Interviewer: A lysine on one of the target's strands sits at the centre of this site, with nonpolar side chains on a nearby helix. The target is a bacterial DUF2203 family protein, and its partner is a 63-residue minibinder.

The target sequence is: MYRFNKHFTLQQARDLLPLIKKNFLEIQRIHRKLEAVGFDVLKGKYKPGFHPDTLEPYPRLYHRFIHLMRQLLDKGIQIKSLQQGVFDFPAIRDNGDEVFLCWQSDEPDILFWHELEDGFQGRRSVDVF

The starting binder is: SEEEFEEIVRFIRIYNIVQALLNGAEFSSSSEEEEEEEALELMAELDEEEKEEAESLLRSYAN

Here is the predicted structure of the unmutated complex.
Amino acid sequence: MYRFNKHFTLQQARDLLPLIKKNFLEIQRIHRKLEAVGFDVLKGKYKPGFHPDTLEPYPRLYHRFIHLMRQLLDKGIQIKSLQQGVFDFPAIRDNGDEVFLCWQSDEPDILFWHELEDGFQGRRSVDVF
Amino acid sequence: SEEEFEEIVRFIRIYNIVQALLNGAEFSSSSEEEEEEEALELMAELDEEEKEEAESLLRSYAN
């Protein structure tokens, strides 16, 4: 039985890279702006002493951050690290094994996959996918 | 609705906490270790339902 409900072919995952690249750049920009105004993204709230004089619990940029994250997650894309820019795509190898196709944001394309248990450091070329 | 948004925020927060915990083991950089330490503190602050959800995600996403 598979761990994930949605699986990508290599081409399906590659076709999503423009969306991922766009969302990732905007998420990084928004994260920097939220930190600058004292909003802690991981906690989902303002740091002590930084809450502005408003009844709104969240800045508008946080609504945008949540929307961009959801767009990717709803498609079945795993966001493994925003800091390292690592994105995983559940996929099925030709032999029937469930694995992750893996993209890191400095890479020109999806060129690697890894076993579910092996993580980023266990990446292998899609030539043997 | 505001209720739907709060549920999405809750899920995204828990998702990010879980990923930060997993990343400390996987990437082994000083910045990832700092993020992992913060995530551990946040795990301790979660209520019982949130802790159960986080543990379920950890079991599902552990590599």
């Amino acid at each position: 039985m598979y761990r994930f409900n949605k699986h990508f072919t290599l081409q399906q995952a590659r076709d999503l890279l423009p969306l991922i690249k766009k969302n990732f750049l905007e998420i990084q920009r928004i994260h920097r702006k939220l930190e600058a105004v004292g909003f802690d993204v991981l906690k989902g709230k303002y740091k002590p002493g930084f809450h502005p004089d408003t009844l709104e619990p969240y800045p508008r940029l946080y609504h945008r951050f949540i929307h961009l994250m959801r767009q990717l997650l709803d498609k079945g894309i795993q966001i493994k690290s925003l800091q390292q820019g690592v994105f995983d795509f559940p996929a099925i190898r030709d032999n029937g094994d469930e694995v992750f196709l893996c993209w890191q944001s400095d890479e020109p394309d999806i060129l690697f996959w890894h076993e579910l248990e092996d993580g980023f450091q266990g990446r292998r070329s899609v030539d043997v996918f | 609705s505001e209720e739907e948004f709060e549920e999405i925020v809750r899920f995204i927060r828990i998702y990010n906490i879980v990923q930060a915990l997993l990343n400390g083991a996987e990437f082994s950089s000083s910045s990832e270790e700092e993020e992992e330490e913060e995530a551990l503190e946040l795990m301790a602050e979660l209520d019982e339902e949130e802790k159960e959800e986080a543990e379920s995600l950890l079991r599902s996403y552990a590599n």

What kind of evidence do we have?

Designer: Every structure and outcome here is a computational prediction, with no laboratory measurement behind it. Each round mutates the best binder so far, called the reference, and is compared with it.

Interviewer: If the binder carries Phe5→Glu, does binding get stronger?

Designer: No, it is predicted to weaken greatly. Phe5, in the binder's first helix, rests against target Tyr58, His63 and Ile66. With glutamate, the binder cannot be placed reliably. A charge probably suits this largely nonpolar patch poorly.

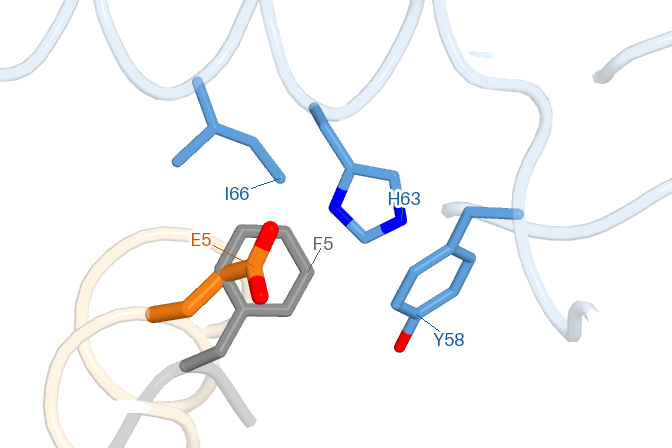
Phe5→Glu beside target Tyr58, His63 and Ile66, with the old side chain gray, the new one orange and target residues blue. Throughout, dashed lines are the polar contacts of just the one model drawn; the text follows the consensus of the predictions, so the two can differ.

Interviewer: Can Tyr15→Phe be regarded as beneficial?

Designer: No, it is predicted to be detrimental. Either ring, projecting from the first helix, lies against target Leu73 and Ile79, and phenylalanine also reaches Met69. Only tyrosine hydrogen-bonds to target Gln78 and the Ile79 backbone, so the missing hydroxyl probably explains the loss.

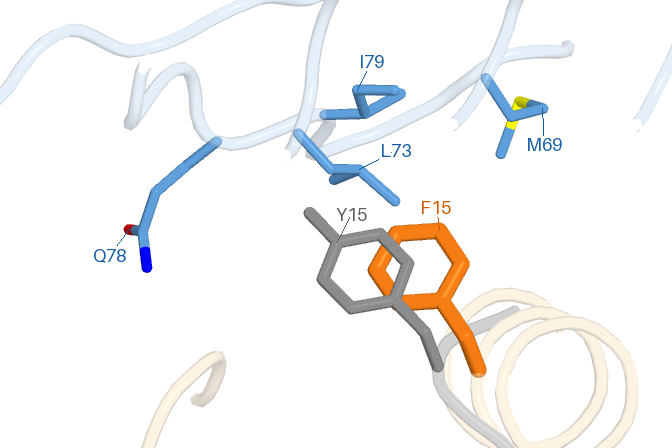
Tyr15→Phe with target Met69, Leu73, Gln78 and Ile79.

Interviewer: Is Ser31→Leu + Glu32→Ser expected to enhance or reduce affinity?

Designer: It is expected to reduce it. In the binder's second helix, Ser31 hydrogen-bonds to target Gln83, and Glu32 to target Ser81 and Gln84. The replacements keep none of these bonds to this polar patch, though the cost cannot be assigned to either alone.

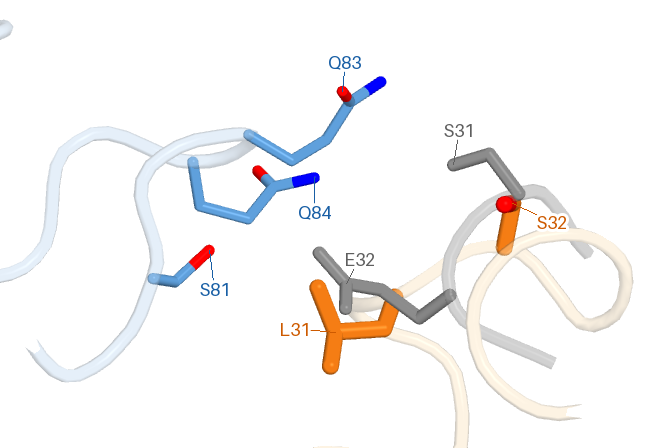
Ser31→Leu + Glu32→Ser with target Ser81, Gln83 and Gln84.

Interviewer: True or false: Glu32→Asp strengthens binding.

Designer: False; predicted binding is essentially unchanged. Aspartate keeps the charge but is shorter, and only grazes target Gln83 and Gln84. That suggests the glutamate's hydrogen bonds contribute little by themselves.

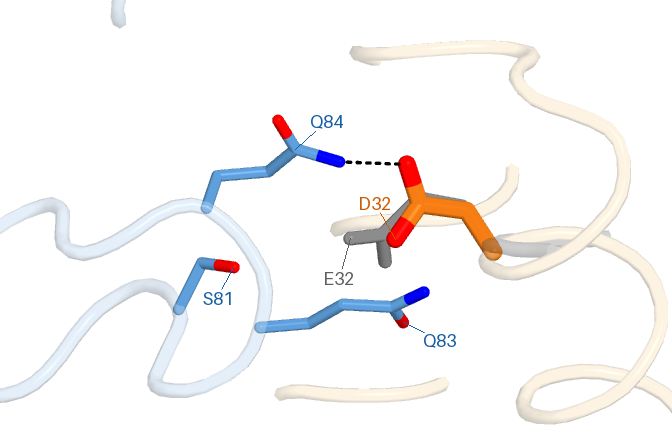
Glu32→Asp with target Ser81, Gln83 and Gln84.

Interviewer: Does Phe27→Tyr + Leu42→Tyr make a better or a worse binder?

Designer: A worse one, as modelled. The binder's loop residue Phe27 nestles among target Ser81, Gln84, Val86 and Phe120, while tyrosine retains only Phe120. Binder Leu42, in the second helix, meets the target's own Leu42 and Lys43, while its replacement merely brushes Lys43. The added bulk may disturb the fit at either site.

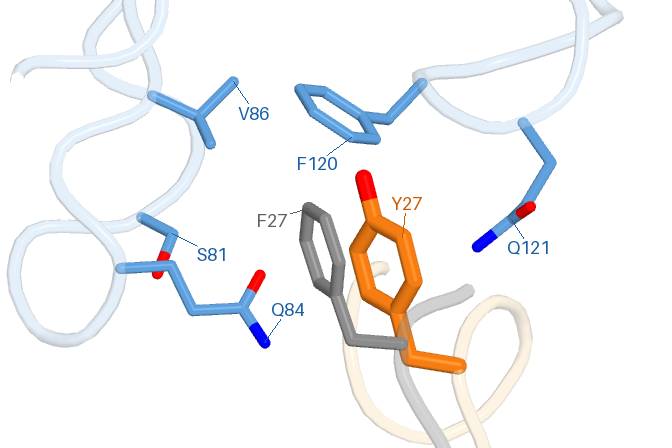
Phe27→Tyr with target Ser81, Gln84, Val86, Phe120 and Gln121.

Interviewer: What happens to binding with Asn23→Asp + Glu32→Ala?

Designer: It is predicted to go down. Asn23, in the binder's first helix, hydrogen-bonds to the backbone of target Lys80, the central lysine. Aspartate bonds to target Ser81 instead, and alanine gives up the bonds of binder Glu32. Unlike asparagine, a charged aspartate side chain cannot donate a hydrogen bond, which may explain the switch.

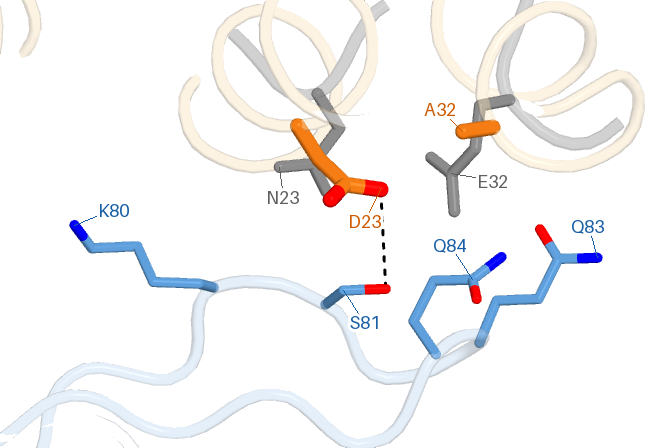
Asn23→Asp + Glu32→Ala with target Lys80, Ser81, Gln83 and Gln84.

Interviewer: If the binder carries Glu53→Leu, does binding get stronger?

Designer: Yes, it is predicted to, and this becomes the reference. Neither residue at this third-helix position holds a lasting contact with the target. Binder Glu35 gains a hydrogen bond to target Gln83, but the contacts do not clearly explain the improvement.

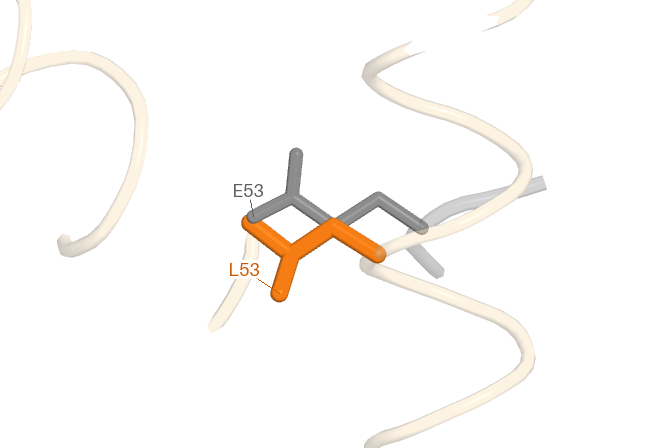
Glu53→Leu, with no target residue near enough to be drawn.

Interviewer: Can Glu26→Arg + Leu42→Ala be regarded as beneficial?

Designer: Yes, the pair is predicted to be beneficial, and both join Leu53 in the reference. Glu26, ending the binder's first helix, lies against target Gly119 and Phe120. Arginine instead lies along target Lys80 and hydrogen-bonds to its backbone, despite their like charges.

The small alanine still contacts target Leu42 and Lys43, and binder Glu45 gains a salt bridge to Lys43, perhaps because there is more room. Binder Tyr15 loses its bond to target Gln78, and binder Glu32 its bond to target Ser81. Neither mutation can take sole credit.

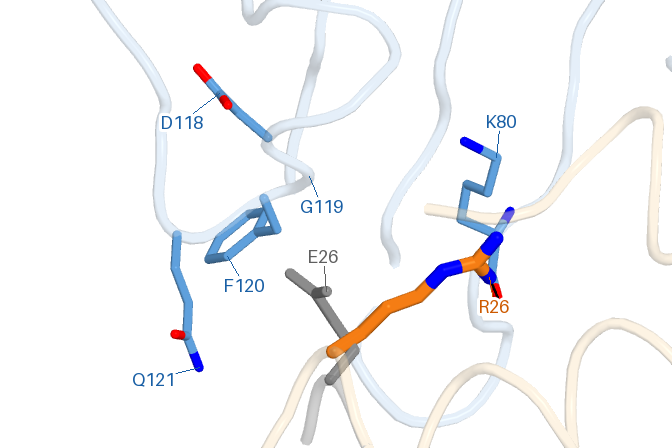
Glu26→Arg with target Lys80, Asp118, Gly119, Phe120 and Gln121.

Interviewer: Is Phe27→Tyr + Glu32→Ser expected to enhance or reduce affinity?

Designer: It is expected to do neither, so the reference stands. Serine drops the bond to target Gln84, but tyrosine now keeps the ring's contacts with target Ser81, Gln84, Val86 and Phe120. Either aromatic side chain apparently fits in this setting.

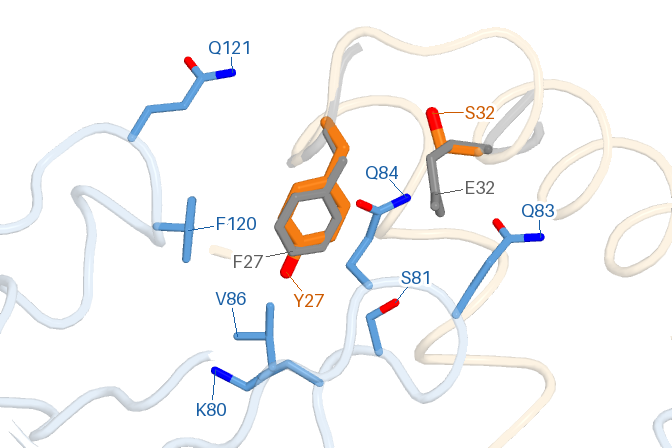
Phe27→Tyr + Glu32→Ser with target residues including Ser81, Gln83, Gln84, Val86 and Phe120.

Interviewer: True or false: Asn23→Asp alone strengthens binding.

Designer: False; predicted binding gets far weaker. The hydrogen bond again moves from the target's Lys80 backbone to Ser81, and binder Arg26 loses its hold on target Lys80 and Gln121. The neutral amide seems to support its neighbour's contacts as well as its own.

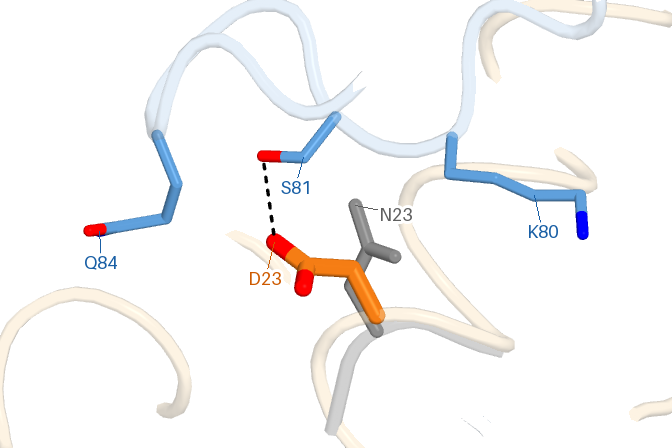
Asn23→Asp with target Lys80, Ser81 and Gln84.

Interviewer: Does Phe5→His + Glu45→Asp make a better or a worse binder?

Designer: A far worse one, by prediction. The pose changes, with histidine leaving the target's Tyr58 patch for Ile79 and Lys80. The shorter aspartate loses the salt bridges to target Lys43 and Lys45. Either mutation, or both, could drive the rearrangement.

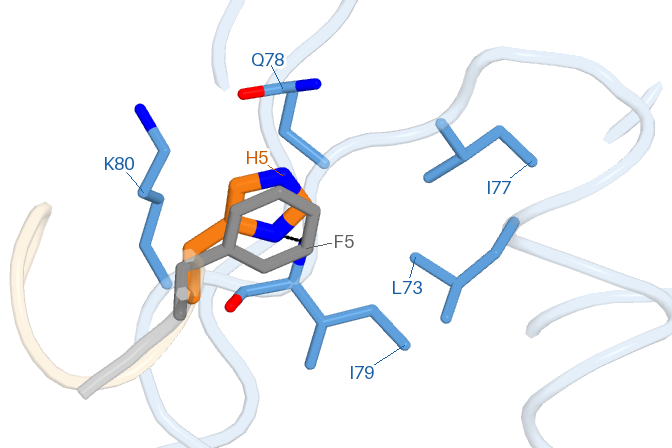
Phe5→His, with the old binder laid onto the new pose, beside target Leu73, Ile77, Gln78, Ile79 and Lys80.

Interviewer: What happens to binding with Asn23→Asp + Glu38→Ala?

Designer: It is computed to go down. Aspartate once more trades the target's Lys80 backbone for Ser81. Position 38, in the binder's second helix, only skims target Leu42 with either side chain. Given its effect alone, Asn23→Asp is the likelier cause.

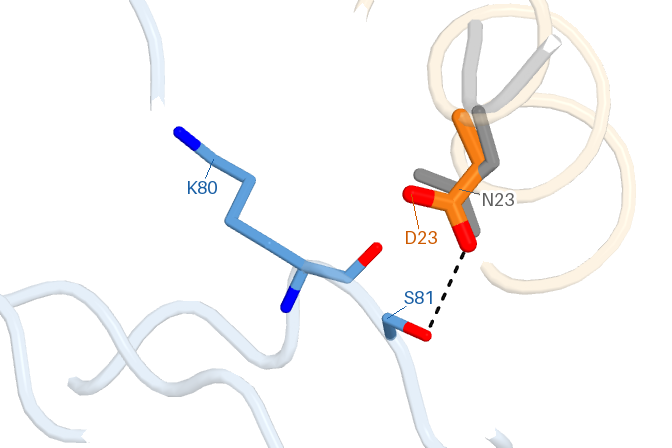
Asn23→Asp with target Lys80 and Ser81.

Interviewer: If the binder carries Val9→Ile + Ala25→Val, does binding get stronger?

Designer: No, it is predicted to weaken. Both sit in the first helix. Isoleucine keeps the contacts with target Tyr58, Tyr62 and Ile66, while position 25 loses a faint touch on target Gln121. Binder Phe5 also slips off target Tyr58, and binder Tyr61 off target Phe4. Extra bulk at either position may nudge the binder out of place.

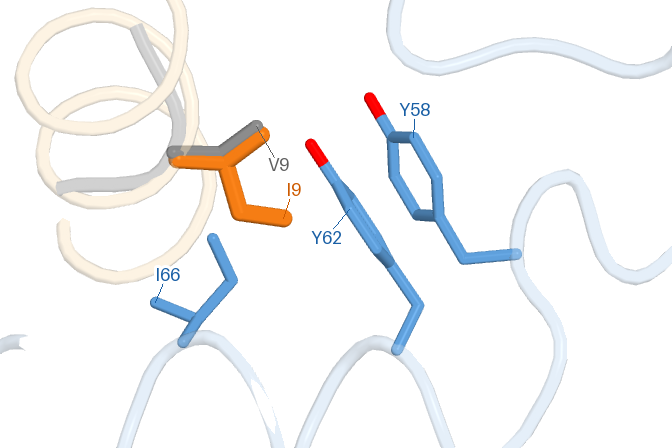
Val9→Ile with target Tyr58, Tyr62 and Ile66.

Interviewer: Can Tyr15→Phe be regarded as beneficial on the current reference?

Designer: No, it is again predicted to be detrimental. The ring still meets target Leu73 and Ile79, but the bond to the Ile79 backbone disappears. This reference already lacks the bond to target Gln78, so the backbone bond looks like the valuable one.

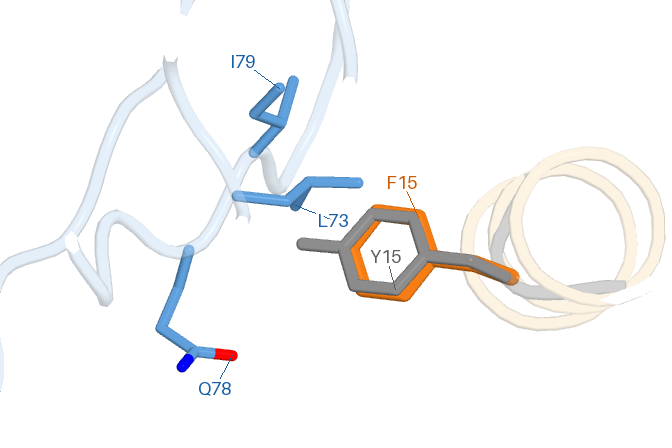
Tyr15→Phe with target Leu73, Gln78 and Ile79.

Interviewer: Is Phe5→Ser expected to enhance or reduce affinity?

Designer: It is expected to do neither. Serine abandons the ring's contacts, and binder Glu6 and Val9 leave target Tyr58. However, binder Glu4 picks up target Ile66 and His67, which may compensate. The ring therefore seems dispensable, and the earlier trouble with glutamate more likely reflects its charge at this position.

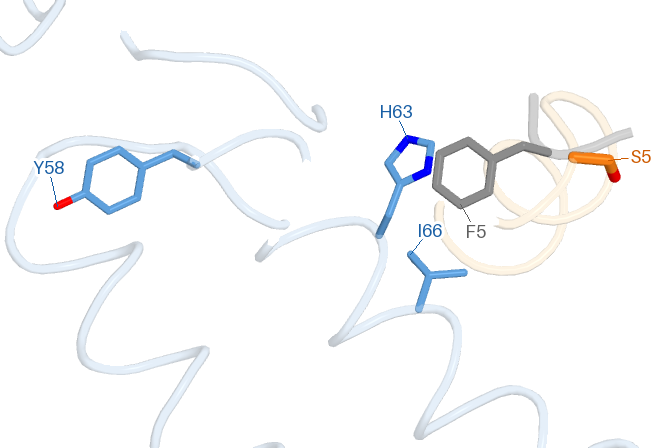
Phe5→Ser with target Tyr58, His63 and Ile66.

Interviewer: True or false: Ile8→Ser strengthens binding.

Designer: False; modelled binding stays about the same. Both side chains rest against target Arg70 from the first helix, so a large hydrophobic residue seems unnecessary there.

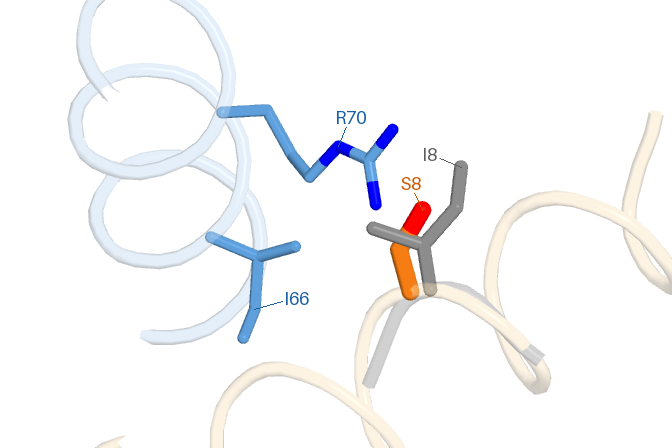
Ile8→Ser with target Ile66 and Arg70.

Interviewer: Does Ser31→Glu make a better or a worse binder?

Designer: Neither; it is predicted to stay comparable. Glutamate preserves the hydrogen bond to target Gln83, whose flexible amide can apparently partner polar side chains of different lengths.

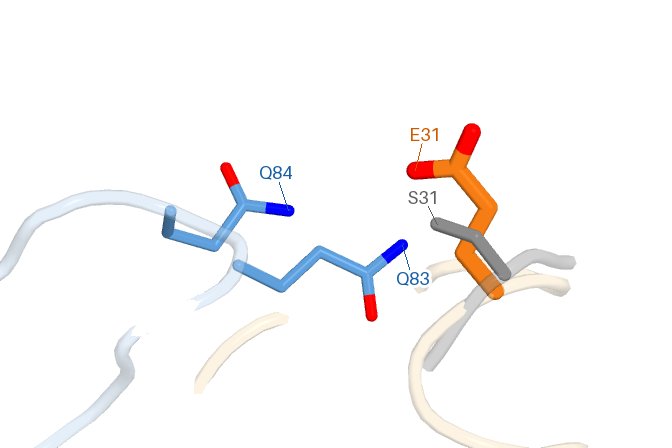
Ser31→Glu with target Gln83 and Gln84.

Interviewer: What happens to binding with Val18→Ala + Gln19→Asn?

Designer: It is predicted to stay put. In the first helix, position 18 has no persistent target contact either way. Asparagine keeps glutamine's contact with target Lys80 and adds a hydrogen bond to the Ile79 backbone, yet the pair brings no net gain.

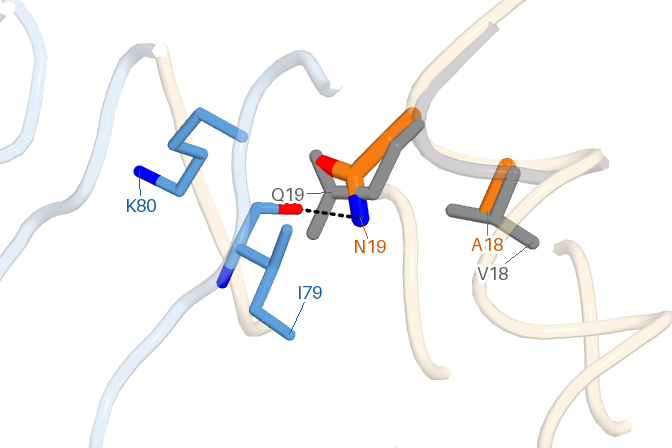
Val18→Ala + Gln19→Asn with target Ile79 and Lys80.

Interviewer: If the binder carries Glu32→Arg + Glu35→Met, does binding get stronger?

Designer: No, it is predicted to weaken sharply. These second-helix positions lose a hydrogen bond to target Gln84 and a light touch on Gln83. Binder Arg26 also loses target Gln121, and binder Phe27 loses target Ser81. Since other variants tolerate losing the Glu32 bonds, the cause may be arginine's bulk or the pair's shift toward positive charge.

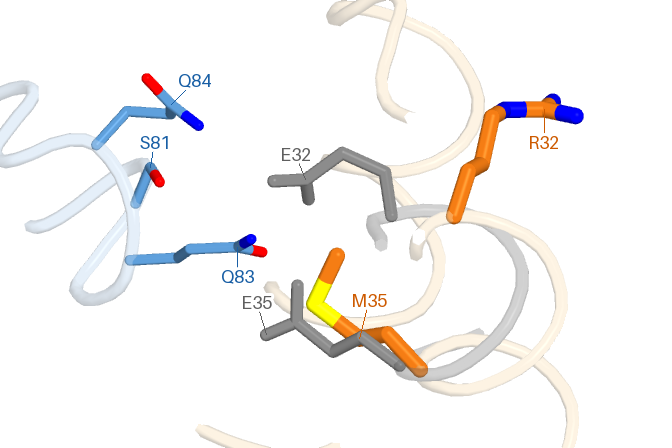
Glu32→Arg + Glu35→Met with target Ser81, Gln83 and Gln84.

Interviewer: Which design comes out best overall?

Designer: The one carrying Glu26→Arg + Leu42→Ala + Glu53→Leu. It is predicted to be far better than the start, and its interface is modelled with confidence.

Its sequence is: SEEEFEEIVRFIRIYNIVQALLNGARFSSSSEEEEEEEALEAMAELDEEEKELAESLLRSYAN

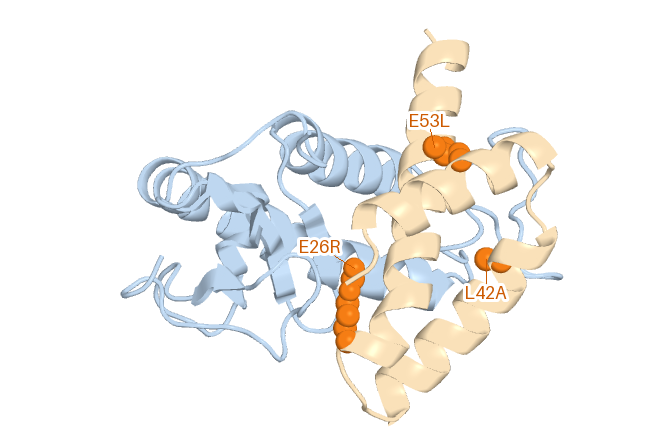
The whole final complex, with the target pale blue, the binder pale orange and the side chains that differ from the start as orange spheres.

Interviewer: What does this target want from a binder?

Designer: Above all, the predictions favor hydrogen bonds to the backbone of the target's strand at Ile79 and Lys80. That means tyrosine at binder position 15, supplying both a ring and a hydroxyl, and asparagine at 23. They also favor arginine at 26 together with alanine at 42, and leucine at 53, away from the interface.

Around that core, the favored binder keeps an aromatic ring at 27 against target Val86 and Phe120, and a glutamate at 45 reaching target Lys43 and Lys45. Nonpolar side chains at 9 and 12 cover the target's helix around Ile66. Binder positions 5 and 8 each tolerate serine, and 31 and 32 accept some other polar residues.

The predictions argue against aspartate at binder position 23, glutamate at 5 and phenylalanine at 15. Other warnings come only from pairs: histidine at 5 with a shortened acid at 45, arginine at 32 with methionine at 35, leucine at 31 with serine at 32, and added bulk at 9 and 25 or at 27 and 42.